Client: How does a binder grip a surface where greasy side chains lie among acidic groups and backbone atoms that water would happily keep? My target is a nucleotide kinase from Enterococcus, possibly just one domain.

Target sequence: MKQIIFIGGPMGIGKTAVSKRLVKILDHSVFLDGDWCWDLHPFVANDENKQMVLKNIIFLLNSFLENTTIQTIVFCWVMHEQSIIDELLAGLTEPFLFHSFSLISDEQTLAAHFMADVHQGLRNSERLENSLARLPLYQKLDTICIDTSALSIEETADQLLHLIST

Starting minibinder, 75 residues: RIRIRGMSSAQYERQHEIQRKFLADKLLDLTFRLQRARARPGGGRRVRRLERRIERVEEIIEELDAQRAAWRAAQ

The two are predicted to dock like this:
């Protein structure tokens, strides 16, 4: 049965690393990171660009859904508001089994991971406050929250694999 | 299999609730689109496509409900 796994969470929580681990485990799988559709220069988040990005993500997800050799689609994005999730799902045409997760942690763990990324040149430290402010929003979503505070990337992916296999 | 037994009943029921809501909403939308497609002349290809999608959603619902029944029996 074809399935889509949404992996949400704030910047710095480890969504991409977990998603990459998961697709290595799952045969006949594909990974899409929503931020790939934001690789604009300069970065401008106006209404036109937001609509274009959403349209392109939906196009790619539908392309994967129509492909008969793909069984599992792993999609990661911040997705801190239910309206984002709902709008994505409304654009998808072929039927699938849906799994929706949000990766969360305590603030100290998130800040530590975020700042490790900053030290590696992967993130701008100015974005830390924004990421922390989004953390409590995930509790209000129609998603299964996975507390990663005491979990490695591998342990987090293993827990997700367990939940999608039930 | 011990890890499956370790999953909380509340966590499993929440996951099933989210999945069922999504499938129910999709089925409702497809049913509405099918009614509109049947009302228009020349829509036979779209009607057949929508009918196949509805059948697929119903199959997924049946499998999901069977998985839930099996999980509950194992608790």
């Amino acid at each position: 049965m074809k399935q889509i796994i949404f992996i949400g969470g704030p910047m710095g929580i480890g969504k991409t690393a977990v998603s990459k681990r998961l697709v290595k485990i799952l045969d006949h799988s594909v990974f899409l990171d929503g931020d790939w559709c934001w690789d604009l220069h300069p970065f401008v988040a106006n209404d036109e660009n937001k609509q274009m990005v959403l349209k392109n993500i939906i196009f790619l997800l539908n392309s994967f859904l129509e492909n008969t050799t793909i069984q599992t689609i792993v999609f990661c994005w911040v997705m801190h508001e239910q309206s984002i999730i709902d709008e994505l799902l409304a654009g998808l045409t072929e039927p699938f089994l849906f799994h929706s997760f949000s990766l969360i942690s305590d603030e100290q763990t998130l800040a530590a991971h975020f700042m490790a990324d900053v030290h590696q040149g992967l993130r701008n430290s100015e974005r830390l406050e924004n990421s922390l402010a989004r953390l409590p929003l995930y509790q209000k979503l129609d998603t299964i929250c996975i507390d990663t505070s005491a979990l490695s990337i591998e342990e987090t992916a293993d827990q997700l694999l367990h939940l999608i296999s039930t | 299999r011990i890890r499956i037994r370790g999953m909380s009943s509340a966590q499993y029921e929440r996951q099933h609730e989210i999945q069922r809501k999504f499938l129910a909403d999709k089925l409702l939308d497809l049913t509405f689109r099918l009614q509109r497609a049947r009302a228009r002349p020349g829509g036979g290809r779209r009607v057949r496509r929508l009918e196949r999608r509805i059948e697929r959603v119903e199959e997924i619902i049946e499998e999901l409900d069977a998985q839930r029944a099996a999980w509950r029996a194992a608790q």

Consultant: It has to cover nonpolar surface while replacing the hydrogen bonds of displaced water. This binder lays two helices and a loop across the target's strands, loops and helices. All structures and outcomes here are computed, so experiments might disagree.

Client: What does Ile4His do in the binder's loop, where the isoleucine rests against target His162?

Consultant: It is predicted to be harmless but brings no gain, so the start remains the working design. The histidine finds no lasting partner, which suggests the original contact contributes little.

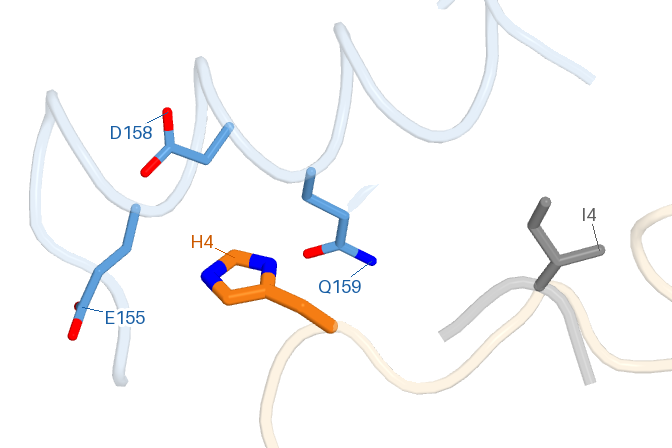
Ile4His near target Glu155, Asp158 and Gln159, with the old binder overlaid on the new pose, the old side chain gray, the new one orange and target residues blue. The close-ups each come from a single predicted structure, whose polar contacts are dashed; the description keeps to bonds found in a majority of the models.

Client: What about Arg14Gln in helix 1, with Arg53Lys and Glu63Gln in helix 2?

Consultant: Arg14 forms a salt bridge with target Asp142, hydrogen-bonds to the Leu141 backbone and touches Ile144. Binder Arg53 pairs with target Glu94 and lies against Thr93 and Pro95, while binder Glu63 meets target Met1. Predicted affinity falls. Gln14 keeps Ile144 and bonds to the target's Thr143 backbone, Lys53 keeps only the salt bridge, and Gln63 still meets Met1. Binder Ile18 also loses Ile144. Thinner packing may contribute, but no single mutation can be blamed.

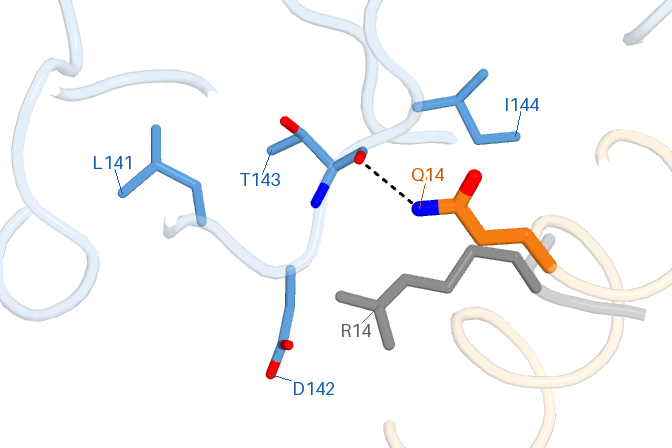
Arg14Gln beside target Leu141, Asp142, Thr143 and Ile144.

Client: How does a design with Ile4Met, Lys21Glu and Arg53Tyr fare?

Consultant: Ile4 touches target His162, Lys21 in helix 1 grazes target Asp142, and Arg53 spans target Thr93 to Pro95. This design is far less likely to bind, by the model, and has no reliable placement. Removing positive charge and adding an acid near the target's carboxylates could be responsible.

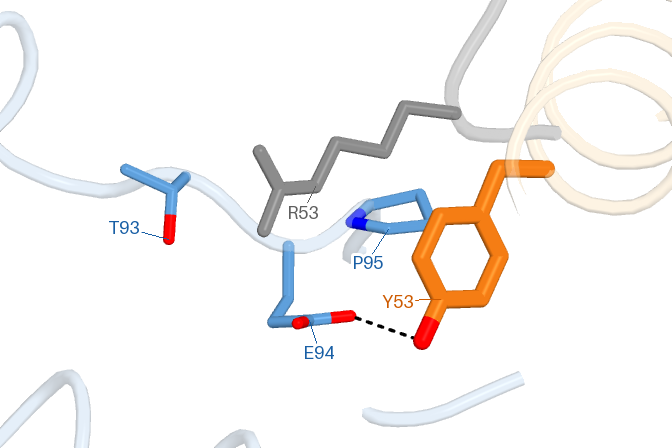
Arg53Tyr with target Thr93, Glu94 and Pro95.

Client: And Leu23Ala, Arg56Lys and Glu63Asp?

Consultant: Leu23 in helix 1 brushes target Phe96. In helix 2, Arg56 leans on target Pro95 and Glu63 on target Met1. Predicted affinity decreases sharply, and the new contacts cannot be trusted. Every replacement is shorter, so small packing losses may add up, though the old contacts hardly explain so large a drop.

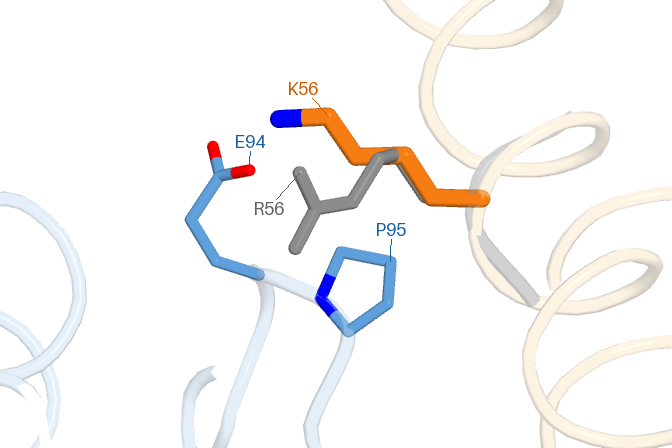
Arg56Lys near target Glu94 and Pro95, with the variant overlaid on the earlier design's pose.

Client: What happens with Phe22Val, Lys26Asn and Leu64Glu?

Consultant: In helix 1, Phe22 nestles among target Leu89, Phe96 and Phe98, and Lys26 hydrogen-bonds to the backbone of target Leu89 and Leu92. Leu64 in helix 2 just reaches target Leu97. The combination is expected to hurt badly, and no convincing complex emerges. Shrinking the aromatic side chain, shortening the donor and putting charge beside a leucine are all plausible causes.

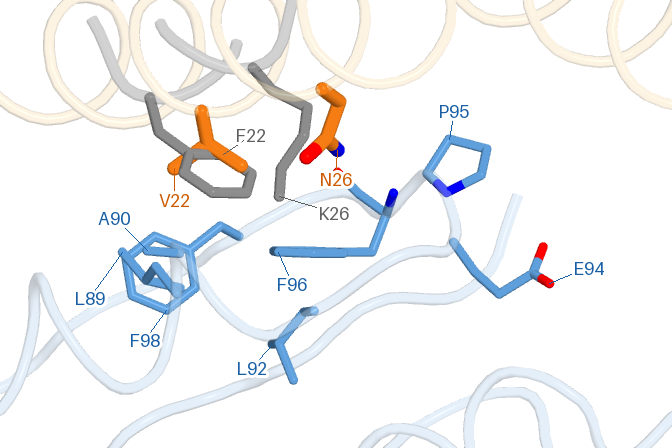
Phe22Val and Lys26Asn among target Leu89, Leu92, Phe96 and Phe98.

Client: What of Lys26Gln alone, changing the residue that bonds to the target backbone at Leu89 and Leu92?

Consultant: Predicted affinity falls steeply, leaving the binder's position uncertain. Glutamine can donate hydrogen bonds, but these backbone carbonyls probably favor lysine's longer reach and positive charge.

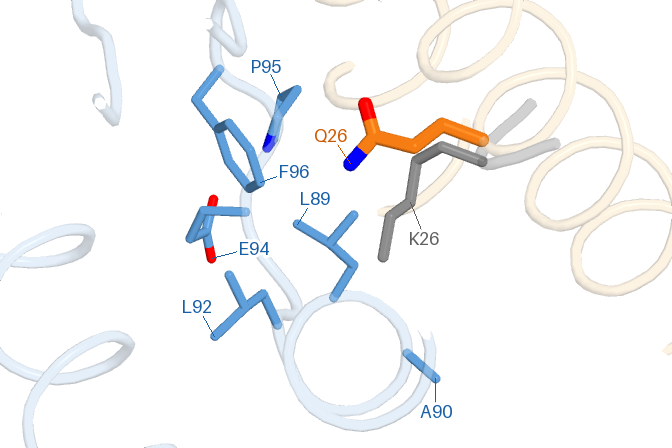
Lys26Gln near target Leu89, Ala90, Leu92 and Glu94.

Client: How about Gln19Ser in helix 1?

Consultant: Gln19 hydrogen-bonds to target His99 and the backbone of target Phe98, both in a strand. The mutation is predicted to be very harmful. Serine keeps the backbone bond but loses His99. Elsewhere, binder Ile4 leaves target His162 and binder Arg53 leaves target Thr93. Glutamine's longer amide seems to steady the interface by engaging backbone and side chain together.

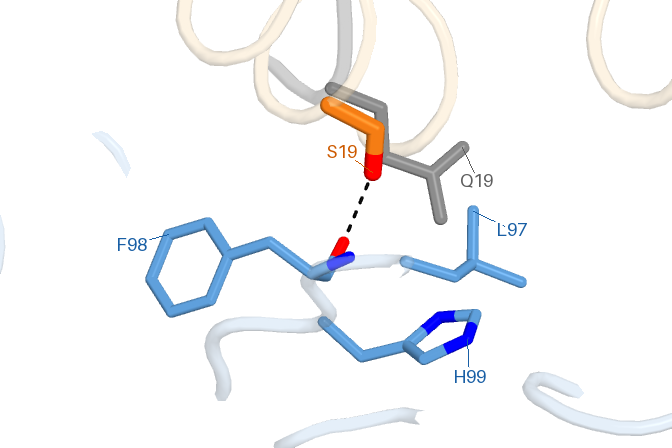
Gln19Ser facing target Leu97, Phe98 and His99.

Client: Binder Tyr12 in helix 1 skims target Thr166. What does Tyr12Gly do?

Consultant: Predicted affinity holds about level, and the working design stays as it is. Glycine makes no persistent contact, so the ring appears dispensable here.

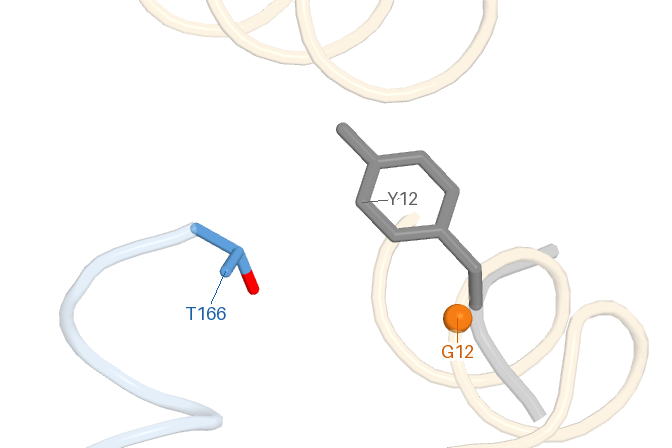
Tyr12Gly next to target Thr166.

Client: And Ile60Thr in helix 2?

Consultant: Ile60 sits against target Met1, Pro95, Phe96 and Leu97. By the model, the mutant is much less likely to bind, with no dependable docking arrangement. Threonine is also branched, but it is smaller and carries a hydroxyl, probably a poor match for this nonpolar patch.

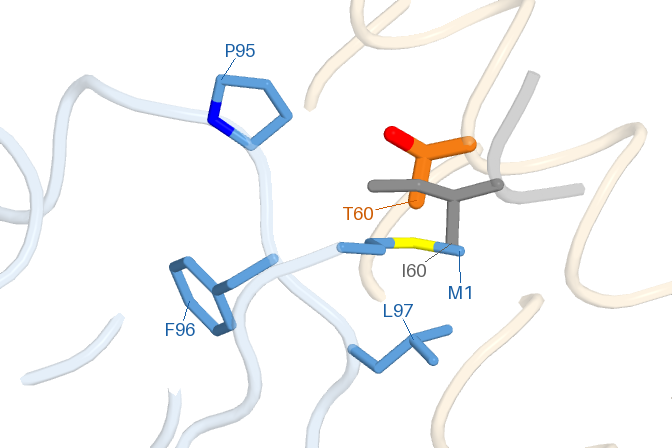
Ile60Thr among target Met1, Pro95, Phe96 and Leu97.

Client: What comes of Gln15His in helix 1?

Consultant: Gln15 touches target Ile144 and hydrogen-bonds to the backbone of target Leu163. Predicted affinity rises, and this becomes the working design. His15 keeps Ile144 and bonds to target His99 instead, although binder Arg53 loses target Thr93. The ring may suit this spot by offering both a hydrogen-bonding edge and a flat face for packing.

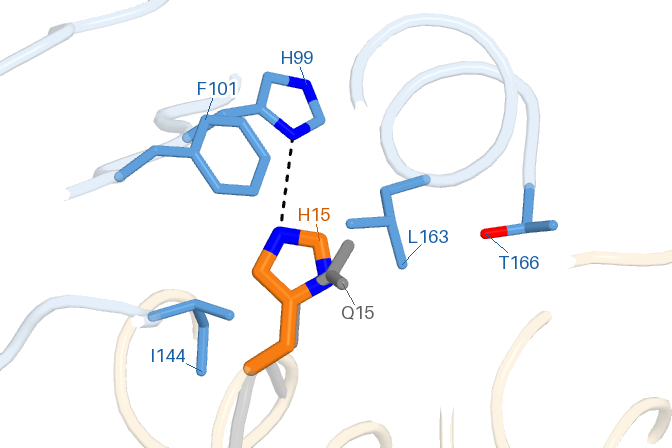
Gln15His with target His99, Phe101, Ile144 and Leu163.

Client: On that background, what do Phe22Leu and Arg53Gln do?

Consultant: Phe22 occupies the target's Leu89, Phe96 and Phe98 cluster, while Arg53 pairs with target Glu94 and touches Pro95. Together the mutations are predicted to be severely harmful, and the binder has no clear seat. Leucine may fill the cluster less well, and glutamine cannot form a salt bridge, but these effects cannot be separated.

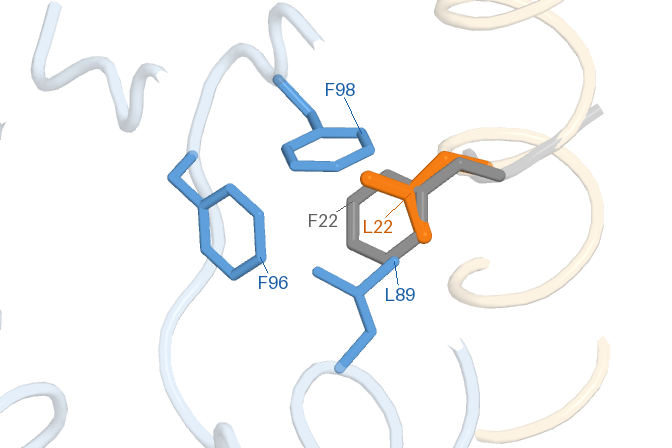
Phe22Leu beside target Leu89, Phe96 and Phe98.

Client: What about Met7Leu, Arg14Gln and Gln67Arg?

Consultant: Met7 in the loop touches target Leu163. Arg14 now bonds to the target's Leu141 backbone and touches Ile144, and Gln67 in helix 2 grazes target Thr166. Predicted affinity increases, so all three join the working design. Leu7 meets target Gln159 as well as Leu163, Gln14 keeps only Ile144, and Arg67 bonds to the target's Ile164 backbone while lying against Thr166. Binder Gln11 trades Ile144 for a backbone bond to target Cys145, and binder His15 gains Leu163. A better hold on the target's C-terminal end may explain the gain. Arg14Gln also appears in an earlier losing design, so its own effect is unclear.

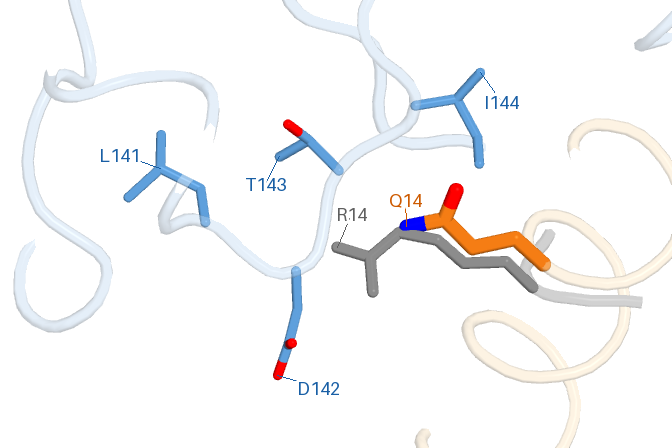
Arg14Gln alongside target Leu141, Asp142, Thr143 and Ile144.

Client: With binder Arg67 engaging target Ile164 and Thr166, what does Arg67Pro do?

Consultant: It is expected to hurt, so arginine stays. Proline loses the backbone bond and scarcely reaches Thr166. It may also distort helix 2, so the lost bond need not be the whole reason.

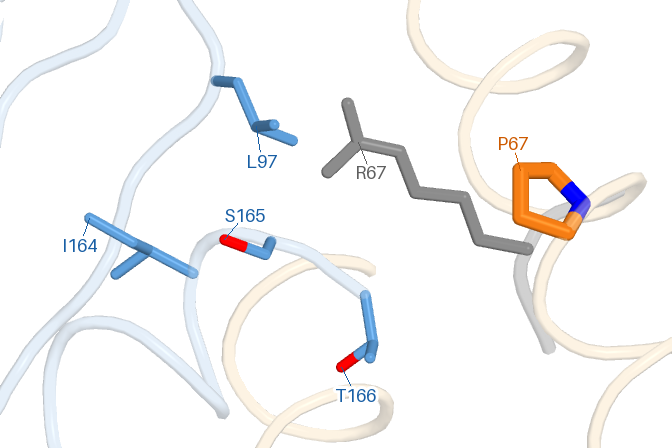
Arg67Pro near target Leu97, Ile164, Ser165 and Thr166.

Client: How do Tyr12Ile and Arg56Val fare?

Consultant: In the working design, Tyr12 lies against target Leu163 and Thr166, and Arg56 against target Pro95. The new design is more likely to bind, by the model, and both mutations carry forward. Ile12 only brushes the tyrosine's partners, while Val56 keeps Pro95. Binder His16 now touches target Thr166 and bonds to its backbone, and binder Gln19 gains target Leu97. Smaller side chains may let their neighbors settle closer, though neither mutation can take sole credit.

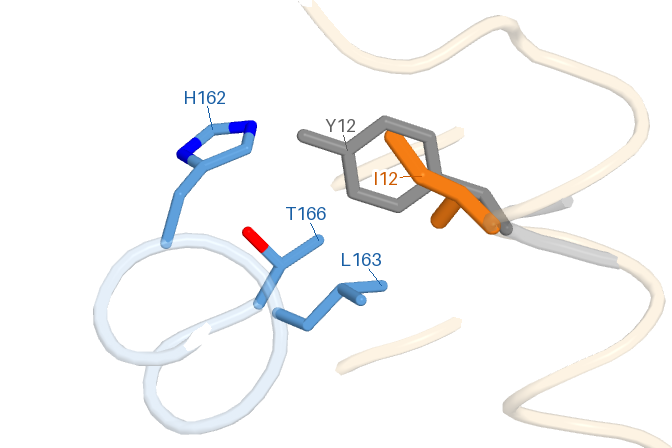
Tyr12Ile with target His162, Leu163 and Thr166.

Client: And Ile4Lys, Ile18Val and Arg53Met?

Consultant: Ile4 now skims target Gln159, Ile18 in helix 1 covers target Asp142 and Thr143, and Arg53 holds target Glu94 and Pro95. Predicted affinity decreases, and the set is dropped. Lys4 has no stable partner, Val18 only grazes Asp142, and Met53 keeps Pro95 without the salt bridge. Those packing and charge losses probably outweigh a new contact between binder His15 and target His99.

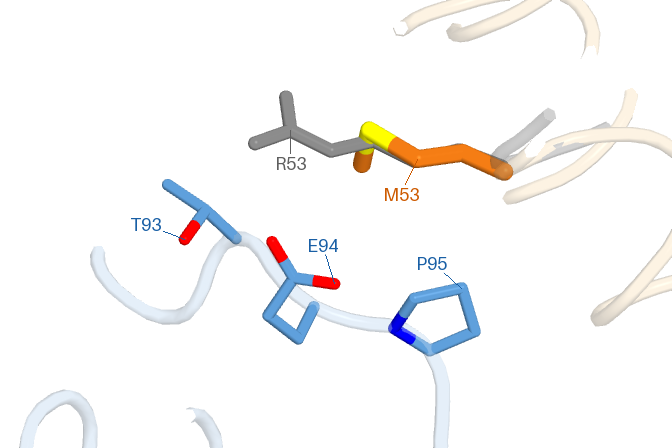
Arg53Met beside target Thr93, Glu94 and Pro95.

Client: What does Gly6Ser do in the loop, where glycine lightly touches target Gln159?

Consultant: Predicted affinity is essentially unchanged, and glycine stays. Serine's contact with Gln159 is just as faint, so its hydroxyl apparently adds little.

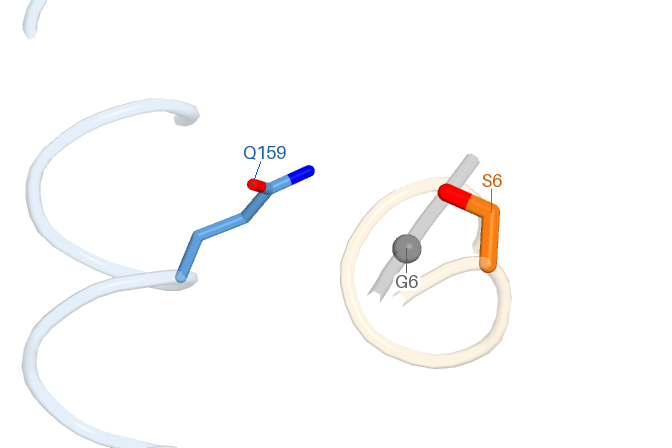
Gly6Ser next to target Gln159.

Client: Which design is best overall?

Consultant: The one carrying Met7Leu, Tyr12Ile, Arg14Gln, Gln15His, Arg56Val and Gln67Arg. Its predicted affinity is far above the start's, and its interface is modelled with confidence.

Final sequence: RIRIRGLSSAQIEQHHEIQRKFLADKLLDLTFRLQRARARPGGGRRVRRLERRIEVVEEIIEELDARRAAWRAAQ

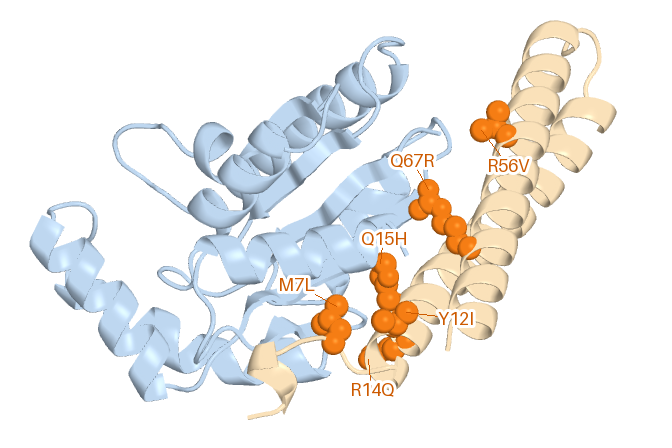
The whole final complex, with the target pale blue, the binder pale orange and side chains that differ from the start as orange spheres.

Client: So what does this target want from a binder?

Consultant: The predictions favor nonpolar anchors flanked by polar groups with enough reach. Single mutations give the clearest evidence. They favor binder Ile60 on the patch around target Pro95 and Leu97, Lys26 at the target's Leu92 backbone, and Gln19 and His15 around target His99. Binder Arg67, at the target's C-terminal end, is preferred over proline.

Combined mutations suggest, less firmly, keeping the binder's aromatic Phe22 in the target's hydrophobic cluster, positive Arg53 beside target Glu94, and Ile18 over target Asp142 and Thr143. They also support compact nonpolar residues at binder positions 7, 12 and 56. Loop positions 4 and 6 look more tolerant.

The predictions argue against shortening the hydrogen-bonding side chains at binder positions 19 and 26, putting a small polar residue at 60 or proline at 67, and probably against shrinking 22 or removing the charge at 53.